# A nanobody against NusG

Target, the antitermination protein NusG from Flavobacteriaceae: MNWYVVYTKPKWEKKVAEQLIQKGIECYCPLVTQVRQWSDRKKKVEVPLFNSYVFVRLAENDRNLVFQSSGVVRYLFWLGKPAIVRDEEINTIKKWLAVPDKYEISVASLQVGDKVVLESGPFKSQEAVVQEVNRNNCILVLESMGCVLKMKKI

Starting nanobody: QGQLVESGGGLVQPGGSLRLSCADAGDSFSSYAMAWYRQAPGKERELVARISTDGDTGYADFVKGRFTISRDNAKSTLYLQMNSLKPEDTAMYYCARLEERKNGNSLIYWGQGTRVTVSA

Here is the predicted structure of the unmutated complex.
């Protein structure tokens, strides 16, 4: 069982996830709360952390099942194969999003400096989730997705 | 307790068979995909088999044709027929109901589990 990343048609994330769940596929669509300004008040809305992505947990022999959903475009690829996201990386995203009022979370492209932080993080090697741990900022490196999550204390 | 009640576990010799059952006391069984998971001591819970709302099935690689998942929507019951059992199949077996949340995330509801022991 591995986590894979399904790229969907724009704004199809929830519909694809619903169709795949009905097929018995565990899905995760991480959401963040945005505060949008209205004329006399602020409104909270929930938006995908990663536009057009749905995380799916599949046995390797079920990978083609996702294409039965018409909203699926492709898998995200890493090194010529469907990208695999580690369970610990998914669990860290869930943990970070469980405390939304204390932290601002954003997605950024993976940079060379981020790999140096990887080697010094609290987790090891190929199964490790690497975090830059300080009082105000943490980084989760999602190498197979070519990005990082940045968590900034508010 | 939970709405999912497993039964049919027990002690068998290698090469033996068991049939697990999972009764869903809720009134929406046919609306959910269902699965069997297992957990051996000191190991993480792993998927054994899944069945869609429409009856399509999938199996973990280690099953290798030995197990068959099925559902009876009229009886709100999920089954796992296990044949040619091996010592490595020894685990707690859990029924799981996959629920969709409005935000596109899955939620798994677990049964209490039924123990399967395969020993020489």
């Amino acid at each position: 069982m591995n986590w894979y990343v399904v790229y969907t048609k724009p704004k199809w994330e929830k519909k694809v996830a619903e169709q795949l769940i009905q097929k018995g596929i565990e899905c995760y669509c991480p959401l963040v709360t945005q505060v949008r300004q209205w004329s006399d008040r602020k409104k909270k809305v929930e938006v995908p952390l990663f536009n057009s992505y749905v995380f799916v947990r599949l046995a390797e022999n079920d990978r083609n099942l996702v294409f039965q959903s018409s909203g699926v475009v492709r898998y995200l690829f890493w090194l010529g194969k469907p990208a695999i996201v580690r369970d610990e990386e998914i669990n860290t995203i869930k943990k970070w999003l469980a405390v939304p009022d204390k932290y601002e979370i954003s997605v950024a492209s993976l940079q060379v400096g981020d790999k140096v932080v990887l080697e010094s993080g609290p987790f090891k090697s190929q199964e490790a989730v690497v975090q830059e741990v300080n009082r105000n900022n943490c980084i989760l490196v999602l190498e197979s997705m070519g990005c990082v999550l940045k968590m900034k204390k508010i | 307790q939970g709405q999912l009640v497993e039964s049919g576990g027990g002690l068998v010799q290698p090469g033996g068979s068991l049939r697990l059952s999972c009764a869903d006391a809720g009134d929406s069984f046919s609306s959910y995909a269902m699965a069997w998971y297992r957990q051996a001591p000191g190991k993480e819970r792993e998927l054994v088999a899944r069945i869609s709302t429409d009856g399509d099935t999938g199996y973990a690689d280690f099953v290798k044709g030995r197990f068959t998942i099925s559902r009876d929507n009229a009886k709100s019951t999920l089954y796992l027929q296990m044949n040619s059992l091996k010592p490595e199949d020894t685990a707690m077996y859990y029924c799981a109901r996959l629920e969709e949340r409005k935000n596109g995330n899955s939620l798994i509801y677990w049964g209490q589990g039924t123990r399967v022991t395969v020993s020489a």

The site runs from a target helix bearing Glu18, Ile21, Gln22 and Lys23 into the loop from Gly24 to Pro30, with Asn61 and Asp62 alongside. The binder's CDR1 and CDR2 meet the end of the helix, while CDR3 lies along the loop. Numbering is sequential along each chain and follows no antibody scheme.

All structures and binding changes here are computed predictions, not laboratory measurements. Each design mutates the working design, the best binder so far, and is compared with it.

## CDR2 and the CDR3 tip

G58E replaces a CDR2 glycine that grazes target Asp62. The mutation is predicted to weaken binding greatly, and no reliable complex emerges. A new carboxylate may repel Asp62, or the loop may need glycine's flexibility.

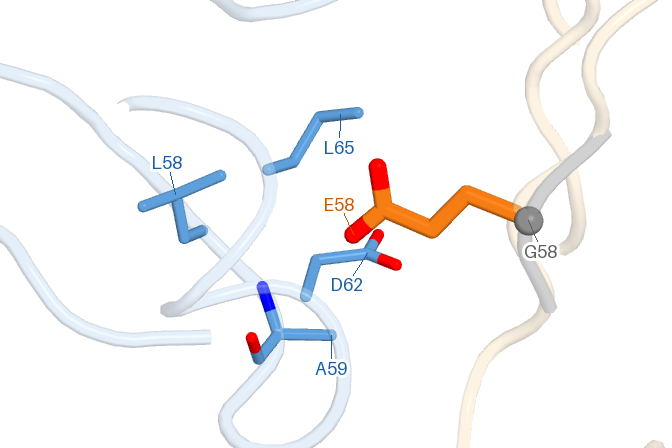
G58E overlaid on the starting pose near target Asp62 and Leu65, with the old residue gray, the new one orange and the target blue. The close-ups each come from a single predicted structure, whose polar contacts are dashed; the text goes by what most predictions agree on, which may be fewer bonds.

R50I, G58P, N105Y and S106R change both loops. Binder Arg50 forms a salt bridge with target Asp62, which Gly58 skims, while Asn105 and Ser106 hydrogen-bond to the target loop's backbone. With these mutations, the binder is expected to bind far less avidly. Its placement is uncertain, though losing several polar anchors is a plausible cause.

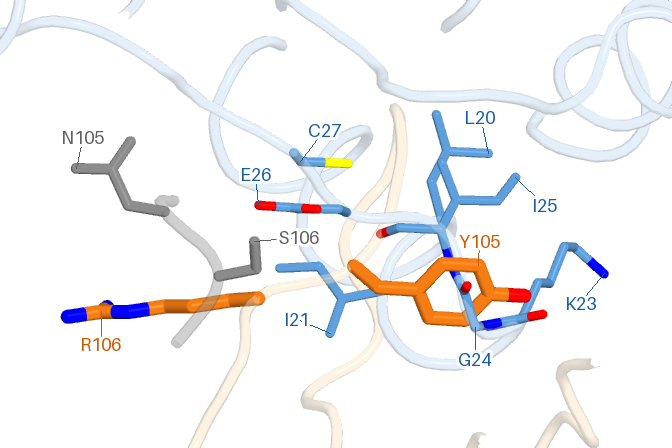
S106R and N105Y overlaid near target Ile21, Glu26 and Cys27.

K102D and N105W replace a lysine with no steady target contact and the asparagine resting on target Tyr28 and Cys29. Where they are made, predicted affinity falls steeply. No dependable pose results; tryptophan may fit poorly against the loop, but its effect cannot be separated from the charge reversal.

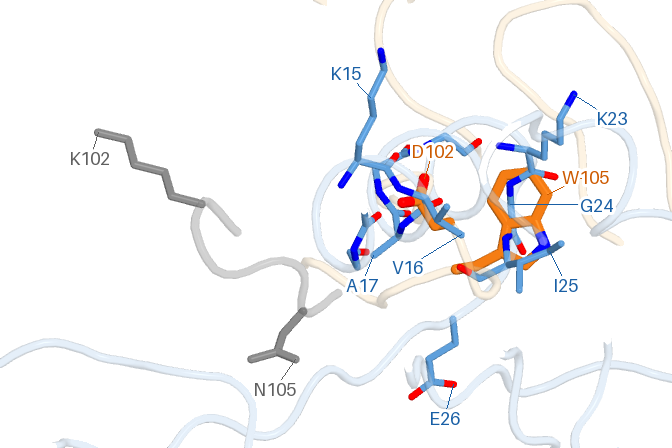
N105W and K102D overlaid near target Ala17, Glu18 and Glu26.

S52D alters a serine lying against target Lys23, while G104P, N105R and S106K rewrite the CDR3 stretch along target Glu26 to Cys29. Together they greatly weaken modelled binding and leave the pose unresolved. Proline may distort the turn, and the two long basic side chains may crowd it.

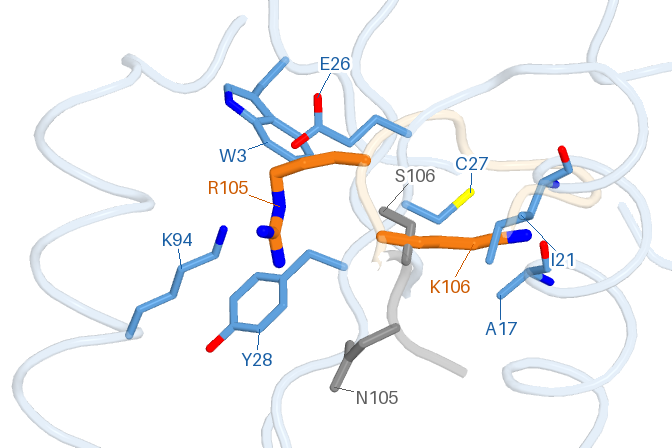
N105R and S106K overlaid near target Glu26, Tyr28 and Lys94.

S106T adds a methyl group to a serine that touches target Ile21 and Glu26 and hydrogen-bonds twice to the Cys27 backbone. With it, the binder is predicted to bind far less avidly, with no clear docking position. Threonine keeps the hydroxyl, so the contacts do not explain the loss.

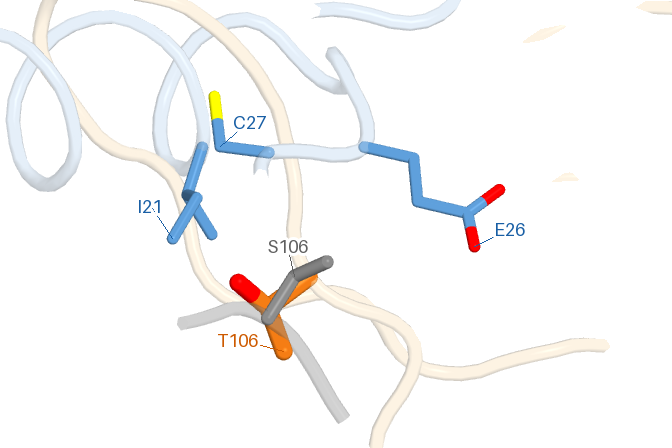
S106T overlaid near target Ile21, Glu26 and Cys27.

## Along the target helix

S52L, T53Y, E100Y and G104Y enlarge four binder residues. Ser52 and Thr53 meet target Lys23 and Gln22, Glu100 lies on target Glu18 and Ile21, and Gly104 brushes both helix and loop. Computed affinity drops sharply. No trustworthy complex forms, perhaps because three new rings are too bulky here.

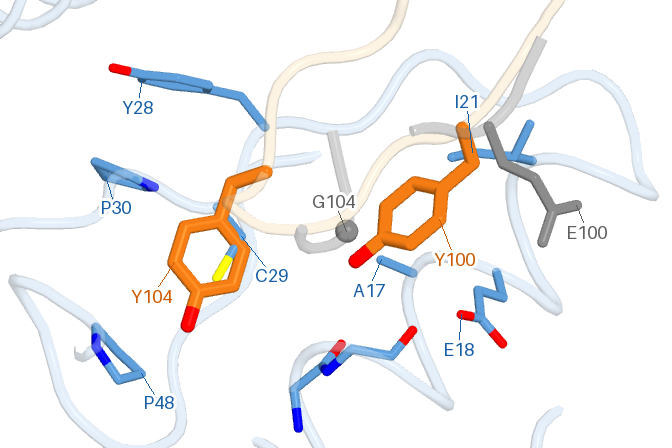
G104Y and E100Y overlaid near target Ala17, Glu18, Ile21 and Cys29.

A33R replaces a CDR1 alanine against target Gln22, and S52Y, E100N and G104Y revisit the positions by target Lys23, Glu18 and Cys29. This set is predicted to weaken binding severely. The pose is undefined, and crowding may outweigh any relief from removing an acid beside Glu18.

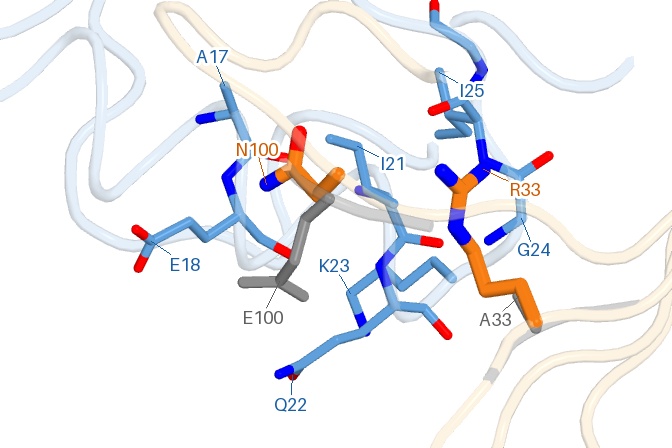
A33R and E100N overlaid near target Glu18, Ile21 and Gln22.

A33Y changes only that alanine on target Gln22. With tyrosine there, the binder is expected to bind much less avidly. It finds no convincing pose, suggesting little room between CDR1 and the helix end.

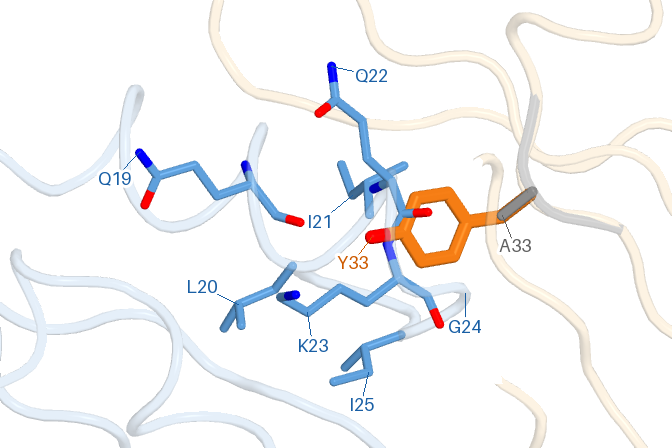
A33Y overlaid near target Ile21, Gln22 and Lys23.

E100H replaces the glutamate that rests on target Ile21 and sits close to the like-charged Glu18. Predicted affinity is roughly preserved, and the starting nanobody remains the working design. Histidine touches the same two residues without the repulsion, so removing the charge appears insufficient by itself.

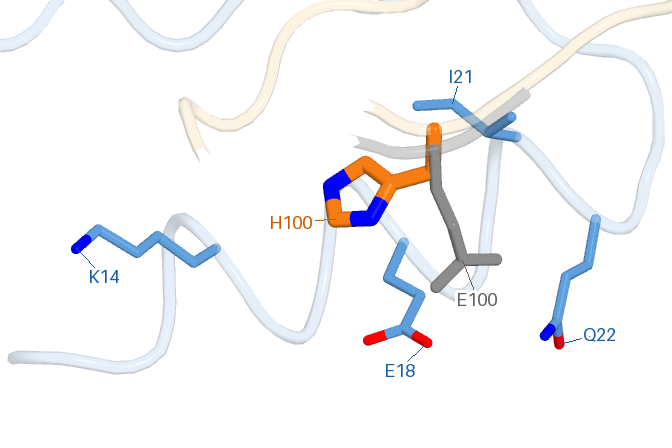
E100H beside target Glu18 and Ile21.

## Around target Gly24 and Asp62

R50M and S52T alter CDR2, where Ser52 touches target Lys23. Binder Arg50 hydrogen-bonds to that lysine's backbone, lies on target Gly24 and pairs with Asp62. The two mutations greatly weaken predicted binding, and no firm pose remains. Methionine cannot reproduce arginine's polar bonds, a likely cost, although threonine may contribute.

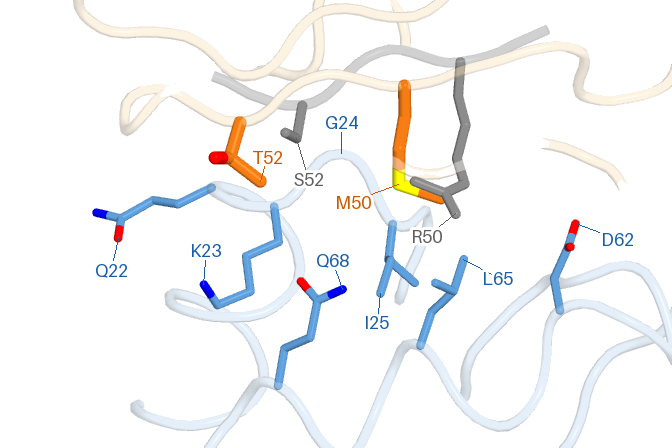
R50M and S52T beside target Lys23, Gly24 and Asp62.

R50K keeps a positive charge at the position paired with target Asp62. With lysine, the modelled binder binds far less avidly and cannot be placed reliably. Charge alone seems inadequate: arginine's longer reach and broad guanidinium group may be needed to engage Asp62 and the target backbone together.

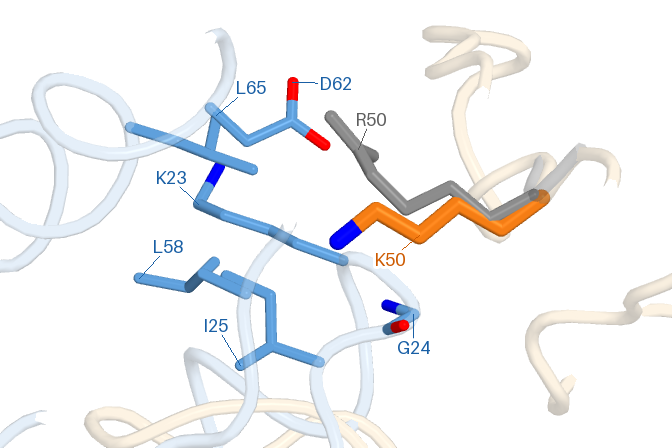
R50K overlaid near target Lys23, Gly24 and Asp62.

R50F, L98I, N105F and S106D replace that arginine, a leucine on target Gly24 and Ile25, and the two residues bonded to target Cys29 and Cys27. Where they are made, computed affinity plunges. The complex is unresolved; lost hydrogen bonds and a new acid near target Glu26 could both matter.

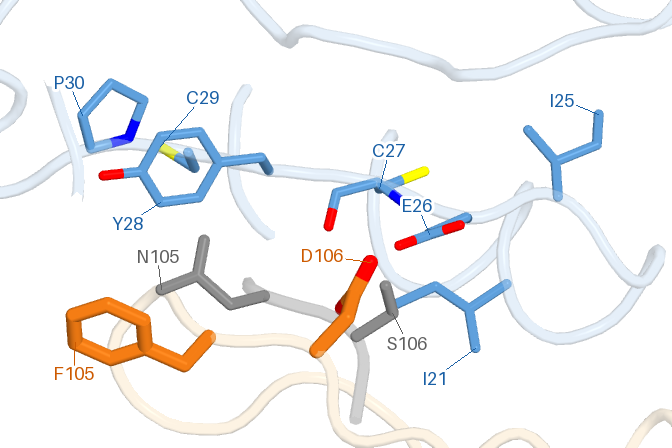
N105F and S106D overlaid near target Glu26, Cys27, Tyr28 and Cys29.

## CDR3 over target Ile21

E100L puts a hydrophobic side chain in place of the glutamate on target Glu18 and Ile21. It strengthens predicted binding and enters the working design. Leucine keeps both contacts and reaches target Ala17. Binder Gly104 gains a backbone hydrogen bond with target Cys29, and binder Asn105 now touches target Lys94.

Across the interface, binder Arg50 and Tyr59 lose hydrogen bonds to target Lys23 and Asn61, and binder Asp61 is no longer close to the like-charged target Glu60. Since histidine also removes the charge at position 100 but brings no gain, leucine's nonpolar fit against the helix is the likely benefit.

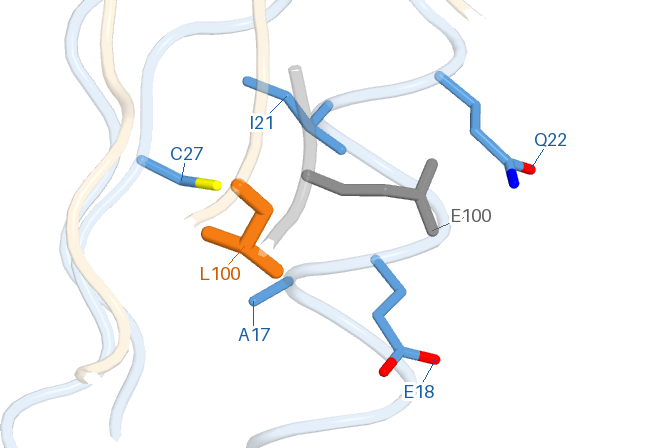
E100L beside target Ala17, Glu18 and Ile21.

S52Y, L100I, G104I and S106Q change the serine on target Lys23, the new leucine on the helix, and both residues whose backbones pair with the target loop. With them, the binder is expected to bind far less avidly. No credible pose appears, possibly because larger side chains at 104 and 106 push the backbones apart.

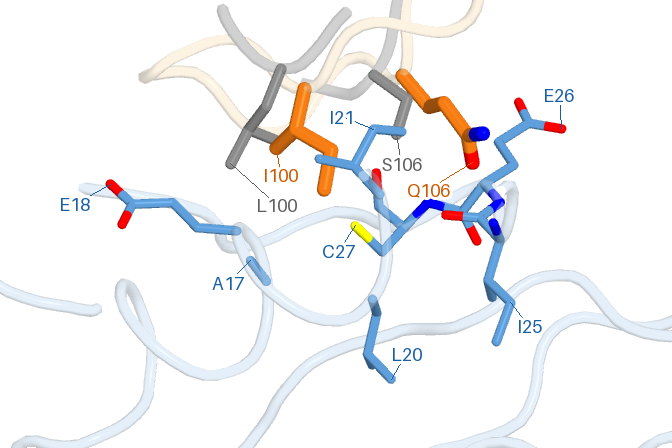
S106Q and L100I overlaid near target Ala17, Ile21 and Cys27.

L98W enlarges a leucine now nestled against target Ile21 and Gly24. Predicted affinity falls a long way, and the binder's position becomes uncertain. The indole ring is probably too large for this spot.

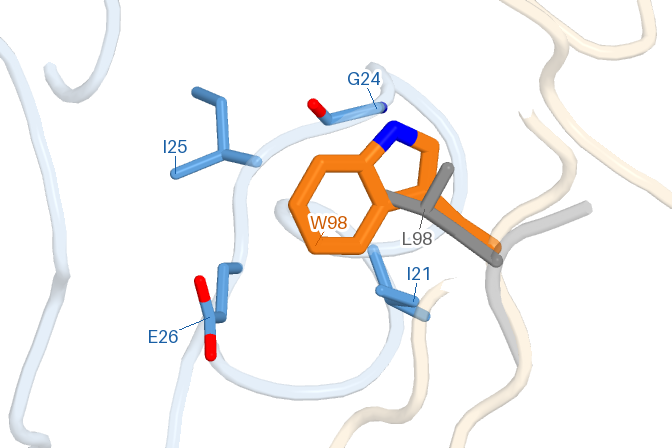
L98W beside target Ile21, Gly24 and Ile25.

## The flanks by target Lys23 and Tyr28

S52G trims the serine on target Lys23, and N105D puts a charge at the position touching target Tyr28 and Lys94. The pair strengthens modelled binding, and both join the working design. Binder Asp105 keeps those contacts and adds a salt bridge to Lys94.

Binder Gly52 only skims the helix, Arg50 regains its bond to the target Lys23 backbone, and binder Thr53 loses its packing against target Gln22. The new charge pair is an appealing explanation, but neither mutation is tested alone.

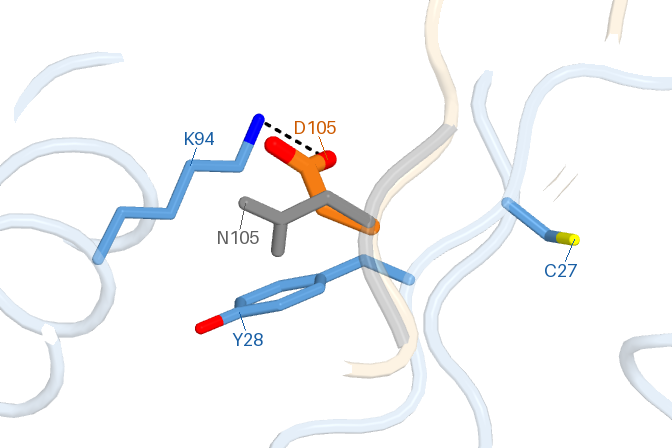
N105D beside target Cys27, Tyr28 and Lys94.

T53V, D56S, S106T and I108F span both loops. In CDR2, Thr53 shares a backbone hydrogen bond with target Gln22, and Asp56 forms a salt bridge with target Lys23. In CDR3, Ser106 bonds to target Cys27 and, like Ile108, touches target Glu26. With these four, the binder is predicted to bind more avidly, and all are carried forward.

Binder Val53 and Thr106 keep the hydrogen bonds and add packing against target Gln22 and Ile21, respectively, while binder Phe108 stays on Glu26 and Ser56 gives up the salt bridge. Binder Arg50 gains contact with target Ile25, and binder Leu98 leaves Ile21. Closer packing may explain the gain, though no single mutation can be credited. S106T does badly alone in the starting nanobody, so its effect seems to depend on its surroundings.

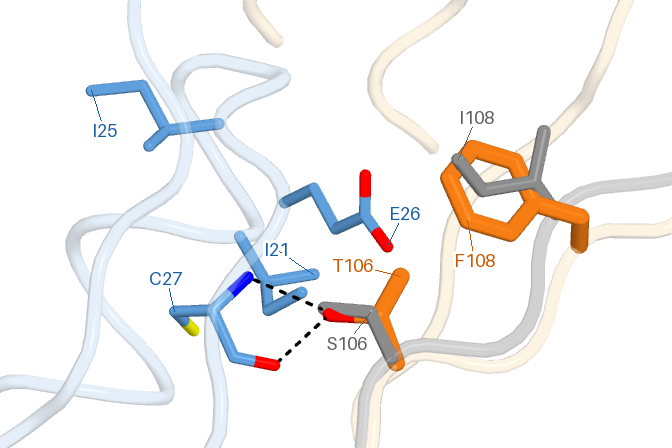
S106T and I108F beside target Ile21, Glu26 and Cys27.

R50N, V53H, L100N and F108K replace the arginine paired with target Asp62 and three hydrophobic residues on target Gln22, Ile21 and Glu26. Where they are made, computed affinity drops heavily, and the working design stands.

Binder Lys108 gains a salt bridge to Glu26, and binder Ser56 and Asp61 add contacts. However, Asn50 loses the Asp62 bridge, His53 loses the backbone bond, Asn100 retains only Ile21, and Asp105 no longer packs against target Lys94. The new polar contacts apparently cannot repay these losses.

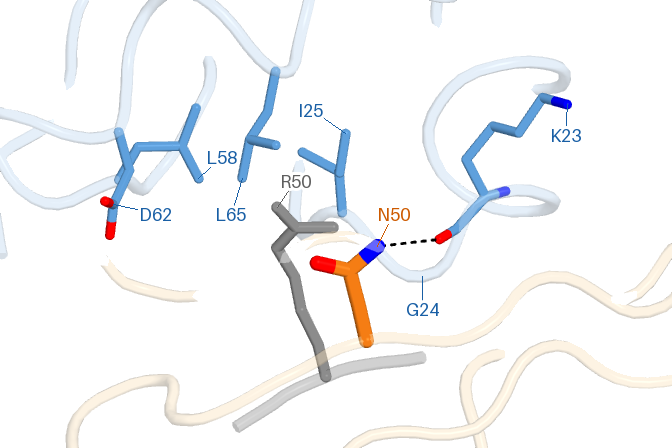
R50N beside target Lys23, Gly24 and Asp62.

## The whole interface

The best design carries S52G, T53V, D56S, E100L, N105D, S106T and I108F. It has a confidently modelled interface and is predicted to bind far better than the starting nanobody.

Its sequence: QGQLVESGGGLVQPGGSLRLSCADAGDSFSSYAMAWYRQAPGKERELVARIGVDGSTGYADFVKGRFTISRDNAKSTLYLQMNSLKPEDTAMYYCARLELRKNGDTLFYWGQGTRVTVSA

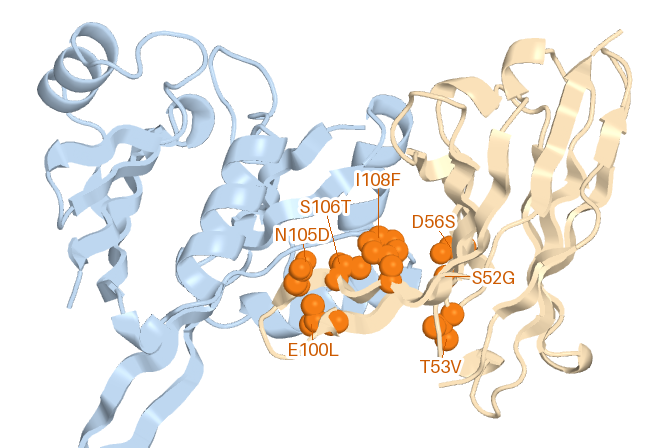
The final complex, with the target pale blue, the binder pale orange and the mutated side chains as orange spheres.

The predictions favor arginine at binder position 50, linking target Asp62 to the Lys23 backbone, and leucine at 100, covering target Ala17, Glu18 and Ile21. Single mutations support both choices.

With less certainty about each residue, they favor a CDR3 that pairs with the target loop's backbone: glycine at 104 facing Cys29, threonine at 106 facing Cys27, and between them an aspartate reaching target Lys94. Binder Val53 and Phe108 provide packing on target Gln22 and Glu26, while binder Asp54 pairs with target Lys23.

They disfavor large aromatic residues at binder positions 33 and 98, glutamate at 58, and replacing Arg50, even with lysine. Every design that adds substantial bulk at 104 to 106 also fares poorly, though always alongside other mutations.